Antibody recognition of a bacterial DUF2237 domain-containing protein

The starting design is an antibody Fv that sits over the C-terminal tail of a bacterial DUF2237 domain-containing protein and the surface beside it. Every structure and binding outcome described here is computed, and none has been measured.

Target: MPERTPDRGRDRGRDRNVLGGPLEECGTDPLTGFYRDGCCTTGDADLGRHTICAVVTAEFLQHQRSIGNDLSTPAPHFRFPGLKPGDRWCVTAANWLRAHQDGFAAPVVLAATHQRTLDVVPLEVLESYAVDVPDDLAGL

Starting design: VH: QVQLQQSGPDVVRPGVSVKISCKGSGYTFTDSFMHWVKQSHAKSLEWIGVIDTEKDEIKYNQKFKGKAAITVDKSSSTAYLELARLTSEDSAIYYCASVITSNKKIYWGQGTSVTVSS VL: DIVLTQSPATLSVTPGDSVSLSCRASQTVYFKLHWYQQKSHESPRLLIKYGFELESGIPSRFSGSGSGTDFTLSINSVETEDFGMYFCQQFRGLPRTFGAGTKLELK

Computed backbone of the complex, before any changes:
């Protein structure tokens, strides 16, 4: 992770979403985020890039299990509660992208999805699954 | 408290125009997209178009270009749908529907009946 | 235009029955699909957003599932106030389009 450069006046330590705004909270019940702070923040320790705020569906959870990513079974050692359909969770960009390619991607909350997701998934693809930003005409 | 109040029913002759109003209250009118929907005799619903009430940008269903004109009056928080050169095929119930940008809520007006009668 | 095909056209049921209504899209709409209820002489009422999300104030006996081209609205234990028309509506593409509806009526 690049070190912050204070002499340039850059926005230090403030995470941005894929829309260019401040990263919003993804969810706290269950408490999500790589750092379990409710936000899809990322850093050097986050090798998986848990940057996409997804609203998991039954189909997404089943798909993730089928590729070896069991998101339904609690794992308390990792502070992982097990997910149910409707839960918001910071999922890895790569696993979400694989779900998209296989036709099982979950809806995403763009305002809560970290800007680094764009290194893996194009914004146009994410926008197709967004549930928090009006698609070109506010959703009707 | 959000409310969309539409103008009352119209019975008109073929060939005239009608202008339907939809007044929004209980929210910031310019924080919305206003849609218009036609419901004809088969209970089928057809989307007419939408206006961005802040930017005045309009998109129409191609089927209604030349028939429908959507406008807004920001000072009165009112949207309008004008239907030109009415025929019996234009007899329907017309709805406005507002999608509020900040909370994504969708509100519908009560509908306005237009009857084209010779 | 994206065509939405609803089936069946009519469901005749007794209160307490559980039912499922189908909406199929001619091309993927991802999750950009709403379900509406419309009772006689009323405006449409939003029930389900994005194919799955229950709108606030809607009873929990309603649920939605599916994505892409195949969507289902389910009603667990139909109540008498549930009779009326049910429409799916897509907002993936322009023009916005609606299904022809499913009529839920007393047997």
């Amino acid at each position: 992770m690049p070190e912050r450069t204070p002499d340039r006046g850059r926005d230090r330590g403030r995470d941005r979403n894929v829309l260019g705004g401040p990263l919003e909270e993804c969810g706290t019940d269950p408490l999500t985020g790589f750092y379990r702070d409710g936000c899809c923040t990322t850093g050097d320790a986050d090798l998986g890039r848990h940057t996409i705020c997804a609203v998991v569906t039954a189909e997404f959870l089943q798909h993730q299990r089928s590729i070896g990513n069991d998101l339904s079974t609690p794992a308390p050692h990792f502070r992982f509660p097990g997910l149910k359909p409707g839960d918001r969770w910071c999922v890895t960009a790569a696993n979400w992208l694989r779900a998209h390619q296989d036709g099982f991607a979950a809806p995403v909350v763009l305002a809560a999805t970290h800007q680094r997701t764009l290194d893996v998934v194009p914004l146009e693809v994410l926008e197709s699954y967004a549930v928090d930003v009006p698609d070109d005409l506010a959703g009707l | 408290q959000v409310q969309l109040q539409q103008s009352g029913p119209d019975v008109v002759r073929p060939g005239v125009s009608v202008k339907i109003s939809c007044k929004g209250s209980g929210y910031t009118f310019t924080d919305s997209f206003m849609h218009w929907v036609k419901q004809s005799h088969a209970k089928s619903l057809e989307w007419i178009g939408v206006i961005d009430t802040e930017k005045d940008e309009i998109k129409y269903n191609q089927k209604f270009k030349g028939k429908a004109a959507i406008t807004v009056d920001k000072s009165s928080s009112t949207a309008y749908l004008e239907l030109a050169r009415l025929t019996s095929e234009d007899s329907a119930i017309y709805y406005c529907a507002s999608v509020i940008t900040s909370n994504k809520k969708i509100y519908w007006g009560q509908g306005t009946s237009v009857t084209v009668s010779s | 235009d994206i065509v939405l095909t609803q089936s069946p056209a009519t469901l005749s049921v007794t209160p307490g029955d559980s039912v499922s209504l189908s909406c199929r899209a001619s091309q993927t709409v991802y999750f950009k699909l709403h379900w509406y209820q419309q009772k006689s002489h009323e405006s449409p009422r939003l029930l389900i957003k994005y194919g799955f999300e229950l709108e606030s104030g809607i009873p929990s006996r309603f649920s939605g599932s599916g994505s892409g081209t195949d969507f289902t609205l389910s009603i667990n234990s139909v109540e008498t106030e549930d009779f009326g028309m049910y429409f799916c509506q897509q907002f993936r593409g322009l023009p916005r389009t609606f299904g022809a509806g499913t009529k839920l009526e007393l047997k």

Numbering is sequential along each chain. Antibody residues are marked VH or VL, and unmarked residues belong to the target.

VH F33, H35, V50, K59 and V99 gather around the tail from D136 to L140, while VL Q89, F91, L94 and R96 complete its cradle. VH K104 meets the preceding stretch. The first two VL loops cover the helical residues E127 to Y129 and a largely nonpolar patch of V55, T57, P107 and V131.

Round 1 changes VL K to Q at position 32, F to P at position 91 and L to I at position 94. The lysine hydrogen-bonds to the backbone of E127 and A130, the phenylalanine lies against G139 and L140, and the leucine touches L137. Predicted affinity decreases. The variant cannot be placed reliably, though losing both a charge and an aromatic wall is a plausible cause.

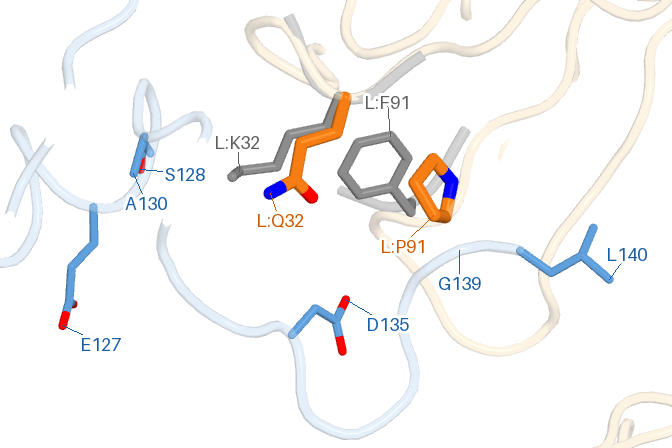
VL K to Q at position 32 and F to P at position 91 near E127, A130 and L140, with old side chains gray, new ones orange and target residues blue. These views use one predicted model apiece and draw its polar contacts as dashes; some don't hold up in repeat predictions, and the text doesn't count them.

Round 2 changes VL Y to G at position 50 and R to P at position 96, residues that hydrogen-bond to the backbone of V131 and L140 respectively. The modelled interaction gets much weaker, and no dependable pose emerges. Neither replacement has a side-chain donor, so both anchors are probably lost.

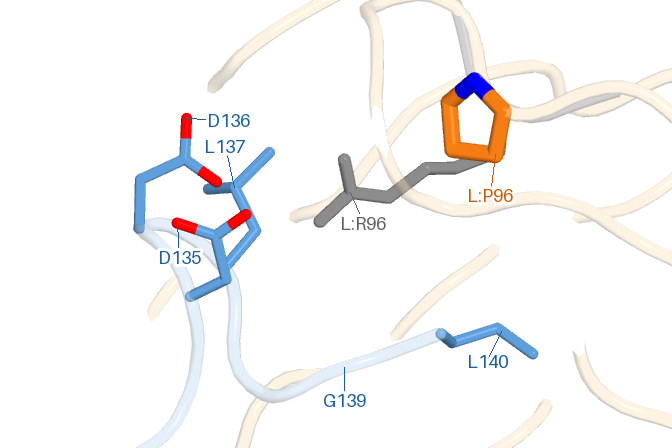
VL R to P at position 96 near L137 and L140, overlaid on the parent pose.

In round 3, VH F to N at position 33 replaces a ring resting on L137 and A138. It accompanies VL K to Q at position 32 and F to G at position 91, which contact the helix end and tail tip respectively. The set is predicted to be deleterious. Its contacts are uncertain, but removing these rings likely leaves the tail less buried.

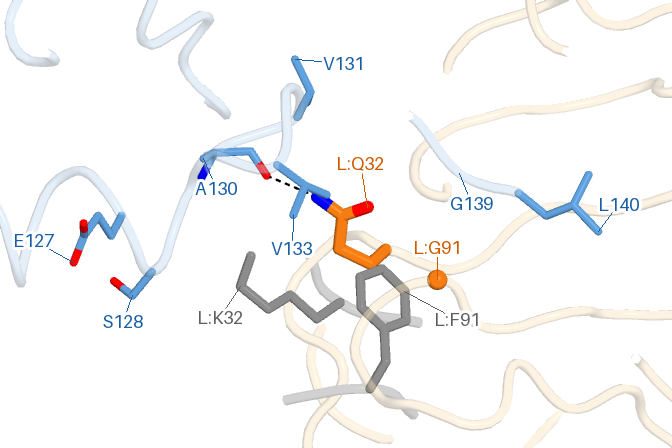
VL K to Q at position 32 and F to G at position 91 near E127, A130 and L140.

Round 4 changes VH F to Y at position 33, against L137 and A138, and VH K to L at position 104, where lysine lies along D132 to P134 and bonds to the D132 backbone. Predicted affinity increases, and this becomes the parent sequence. Tyrosine preserves the ring's contacts, while leucine meets D132 and P134 without the hydrogen bond. A nonpolar neighbor may suit the proline, although either mutation could be responsible.

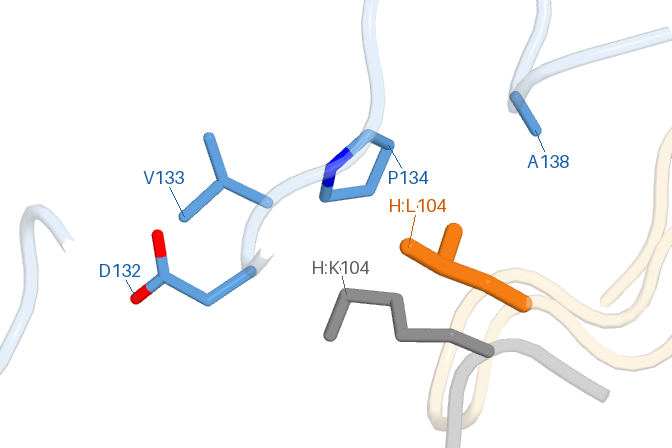
VH K to L at position 104 beside D132, V133 and P134.

Round 5 revisits those contacts with VH Y to N at position 33 and L to R at position 104. It adds VL K to Q at position 32, where lysine now forms a salt bridge with D135. The combination is expected to hurt greatly. No reliable pose is found, but lost packing and a broken ion pair could both contribute.

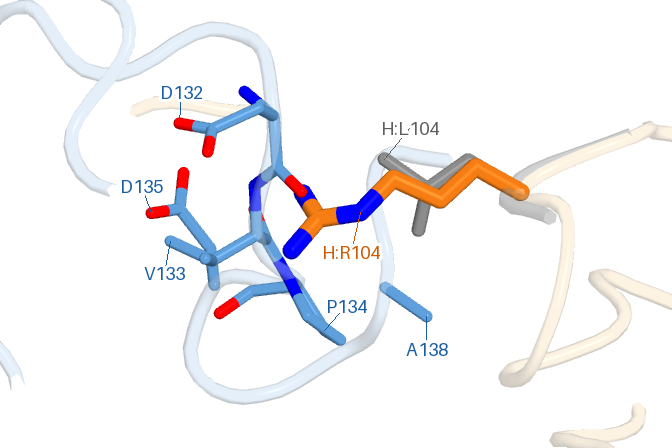
VH L to R at position 104 near D132 and P134, overlaid on the parent pose.

Round 6 changes VL Y to F at position 30, against S128 and Y129, and VL Y to E at position 50, against V131. Predicted affinity is far lower. The geometry is unresolved, though a carboxylate seems a poor partner for a valine next to an acidic tail.

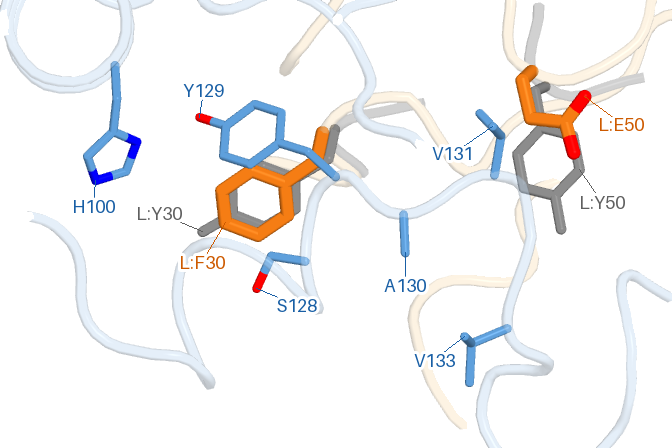
VL Y to F at position 30 and Y to E at position 50 near S128, Y129 and V131.

Round 7 pairs VL F to T at position 31 with VL K to R at position 32. The ring covers T57, P107 and Y129, and the lysine links A130 and D135. The pair is predicted to be strongly deleterious, with no trustworthy placement. Threonine may be too small for the patch, or arginine too bulky for the lysine's site.

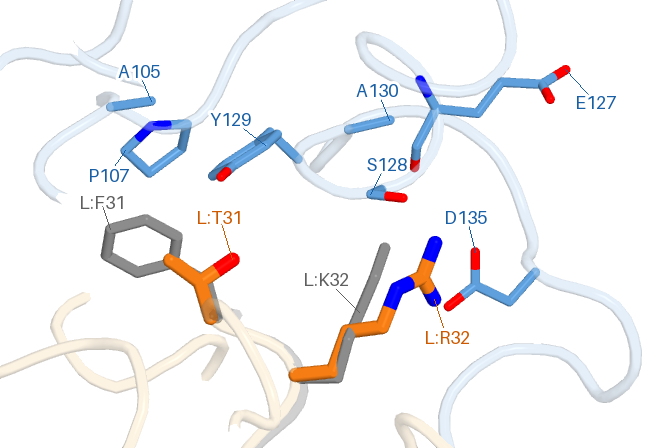
VL F to T at position 31 and K to R at position 32 near P107, Y129 and D135, overlaid on the parent pose.

Round 8 changes VL F to I at position 52 and E to M at position 53. The phenylalanine touches V55 and P107, while the glutamate has no persistent partner. The modelled interaction gets stronger, and both mutations enter the parent sequence. Isoleucine retains P107 and methionine reaches V131, plausibly extending nonpolar coverage while removing a negative charge near an acidic surface.

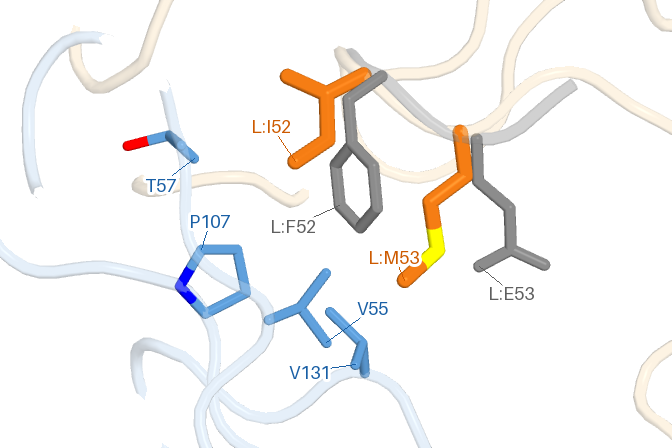
VL F to I at position 52 and E to M at position 53 beside V55, P107 and V131.

Round 9 combines VH K to E at position 105, which lacks a stable contact, with VL Y to N at position 30, which leans on S128 and Y129. Predicted affinity decreases sharply. Asparagine bonds to the S128 backbone but loses the ring's packing, and glutamate finds no partner. Reduced burial or charge repulsion could explain the drop.

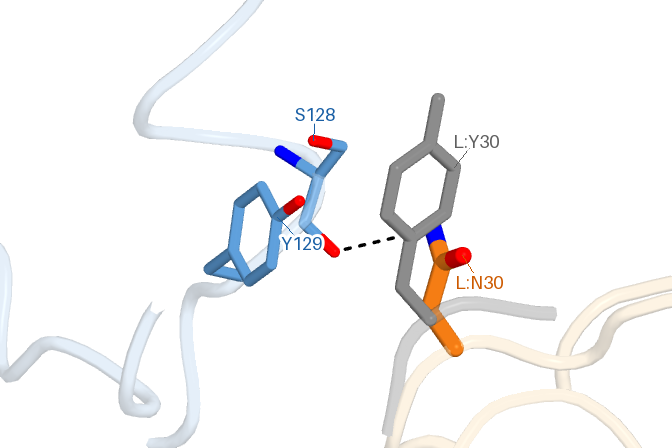
VL Y to N at position 30 beside S128 and Y129.

Round 10 again replaces that ring, with VL Y to N at position 30, and adds VL R to F at position 92, where arginine makes no lasting contact. This is expected to hurt considerably. Asparagine again bonds to the S128 backbone, and phenylalanine stays unengaged. In this pose, the bond apparently cannot repay what is lost.

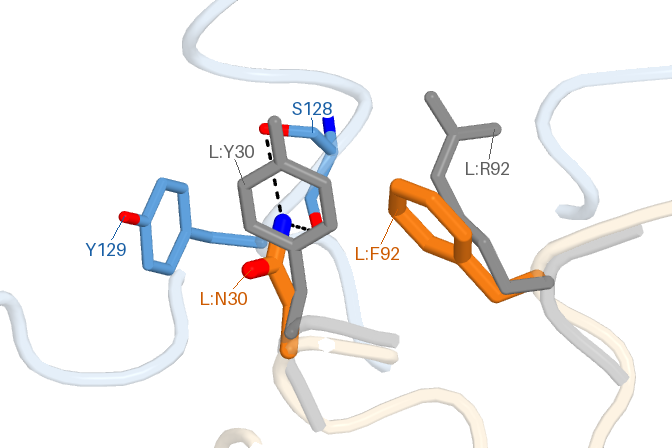
VL Y to N at position 30 and R to F at position 92 near S128 and Y129.

Round 11 changes VH T to Y at position 101, which grazes P134, and VL L to M at position 94, which contacts L137. The result is predicted to be roughly neutral, and the parent sequence stays. Neither new residue holds a contact, suggesting that the old ones contribute little here.

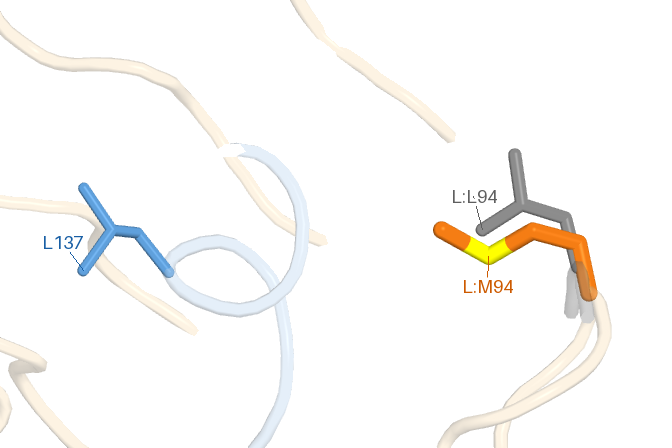
VL L to M at position 94 near L137.

Round 12 changes VH A to D at position 97, where alanine touches L140. With it come VL Y to N at position 30, against S128 and Y129, and VL R to F at position 92, which has no regular partner. Predicted affinity is far higher, giving a new parent sequence.

The pose shifts. VL N30 bonds to both backbone and side chain of S128 and touches Y129, while VL F92 brushes S128. VH H35 leaves L140 to hydrogen-bond with D136, and VH Y33 gains P134. Only VH D97 distinguishes this variant from round 10, so it makes the difference in this background, despite having no stable target contact. It may act indirectly, making the site around L140 inhospitable to leucine and reseating the tail.

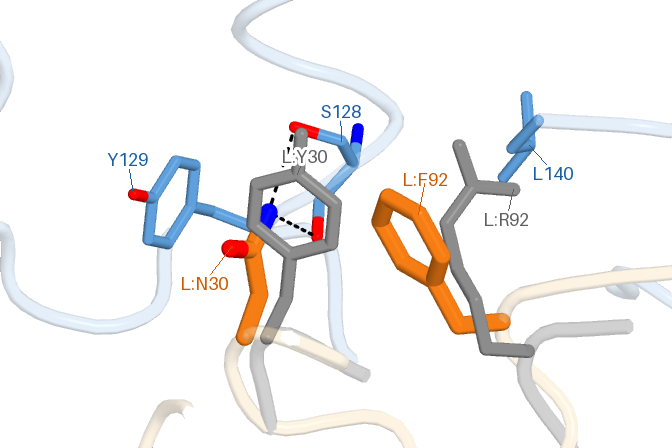
VL Y to N at position 30 and R to F at position 92, with S128, Y129 and L140.

Round 13 changes VH K to F at position 59, lightly touching L137, and VL I to Q at position 52, skimming T57 and P107. The modelled interaction gets far weaker. Phenylalanine reaches L140 and glutamine meets T57, but VH V50 loses D136, VH E57 loses L137, and VL K32 loses its bond to E127. The new contacts may pull the tail out of position.

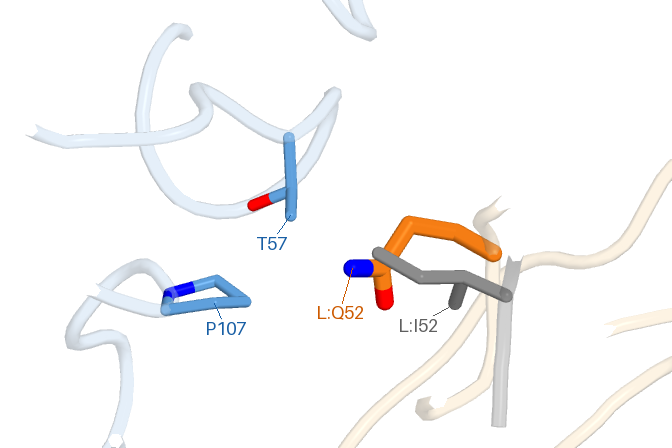
VL I to Q at position 52 beside T57 and P107.

Round 14 changes VH K to Y at position 59, VH V to A at position 99 and VL F to Y at position 92. The valine presses against D136, while the lysine and phenylalanine only brush L137 and S128 respectively. Predicted affinity decreases greatly. VH Y59 contacts L137 and L140, and VL Y92 grazes A138 and G139, but alanine scarcely reaches D136. Other VH contacts with P134, D136 and L137 disappear, suggesting that the tip is held at the expense of the tail's middle.

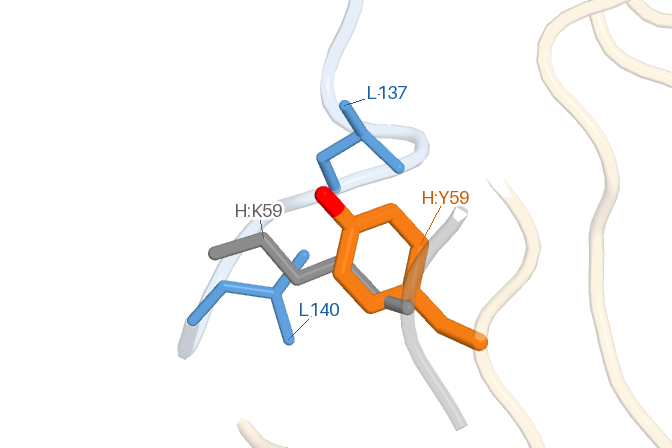
VH K to Y at position 59 beside L137 and L140.

The best design overall comes from round 12, with a confidently modelled interface and predicted affinity far higher than at the start.

Final design: VH: QVQLQQSGPDVVRPGVSVKISCKGSGYTFTDSYMHWVKQSHAKSLEWIGVIDTEKDEIKYNQKFKGKAAITVDKSSSTAYLELARLTSEDSAIYYCDSVITSNLKIYWGQGTSVTVSS VL: DIVLTQSPATLSVTPGDSVSLSCRASQTVNFKLHWYQQKSHESPRLLIKYGIMLESGIPSRFSGSGSGTDFTLSINSVETEDFGMYFCQQFFGLPRTFGAGTKLELK

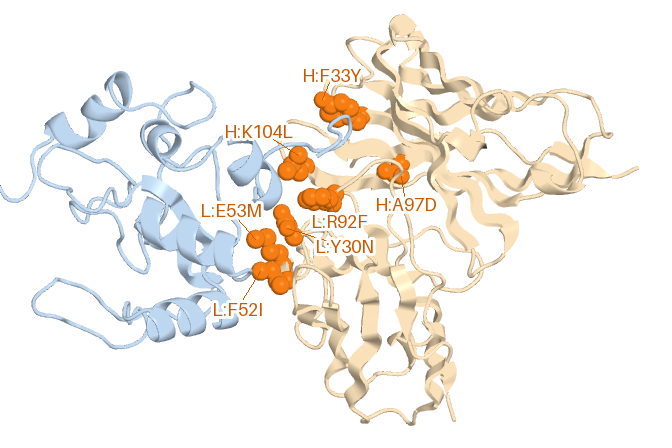
The final complex, with the target pale blue, the antibody pale orange and side chains that differ from the start as orange spheres.

The predictions favor a binder that combines nonpolar coverage with well-placed hydrogen-bond donors. Aromatic VL F31 and Y50, with hydrophobic VL M53, cover the patch around P107 and V131, while aromatic VH Y33 and aliphatic VH L104 flank P134. Positively charged VL K32 pairs with D135, VL R96 holds the tail's backbone, and VH H35 bonds to D136 with VH V50 and V99 packed alongside. Polar VL N30 suits S128, but is favored only in the shifted pose that accompanies acidic VH D97.

Although the mutations come in groups, the predictions argue against replacing VL K32 or R96, stripping the rings from VH position 33 or VL positions 31, 50 and 91, and placing an aromatic residue at VH position 59.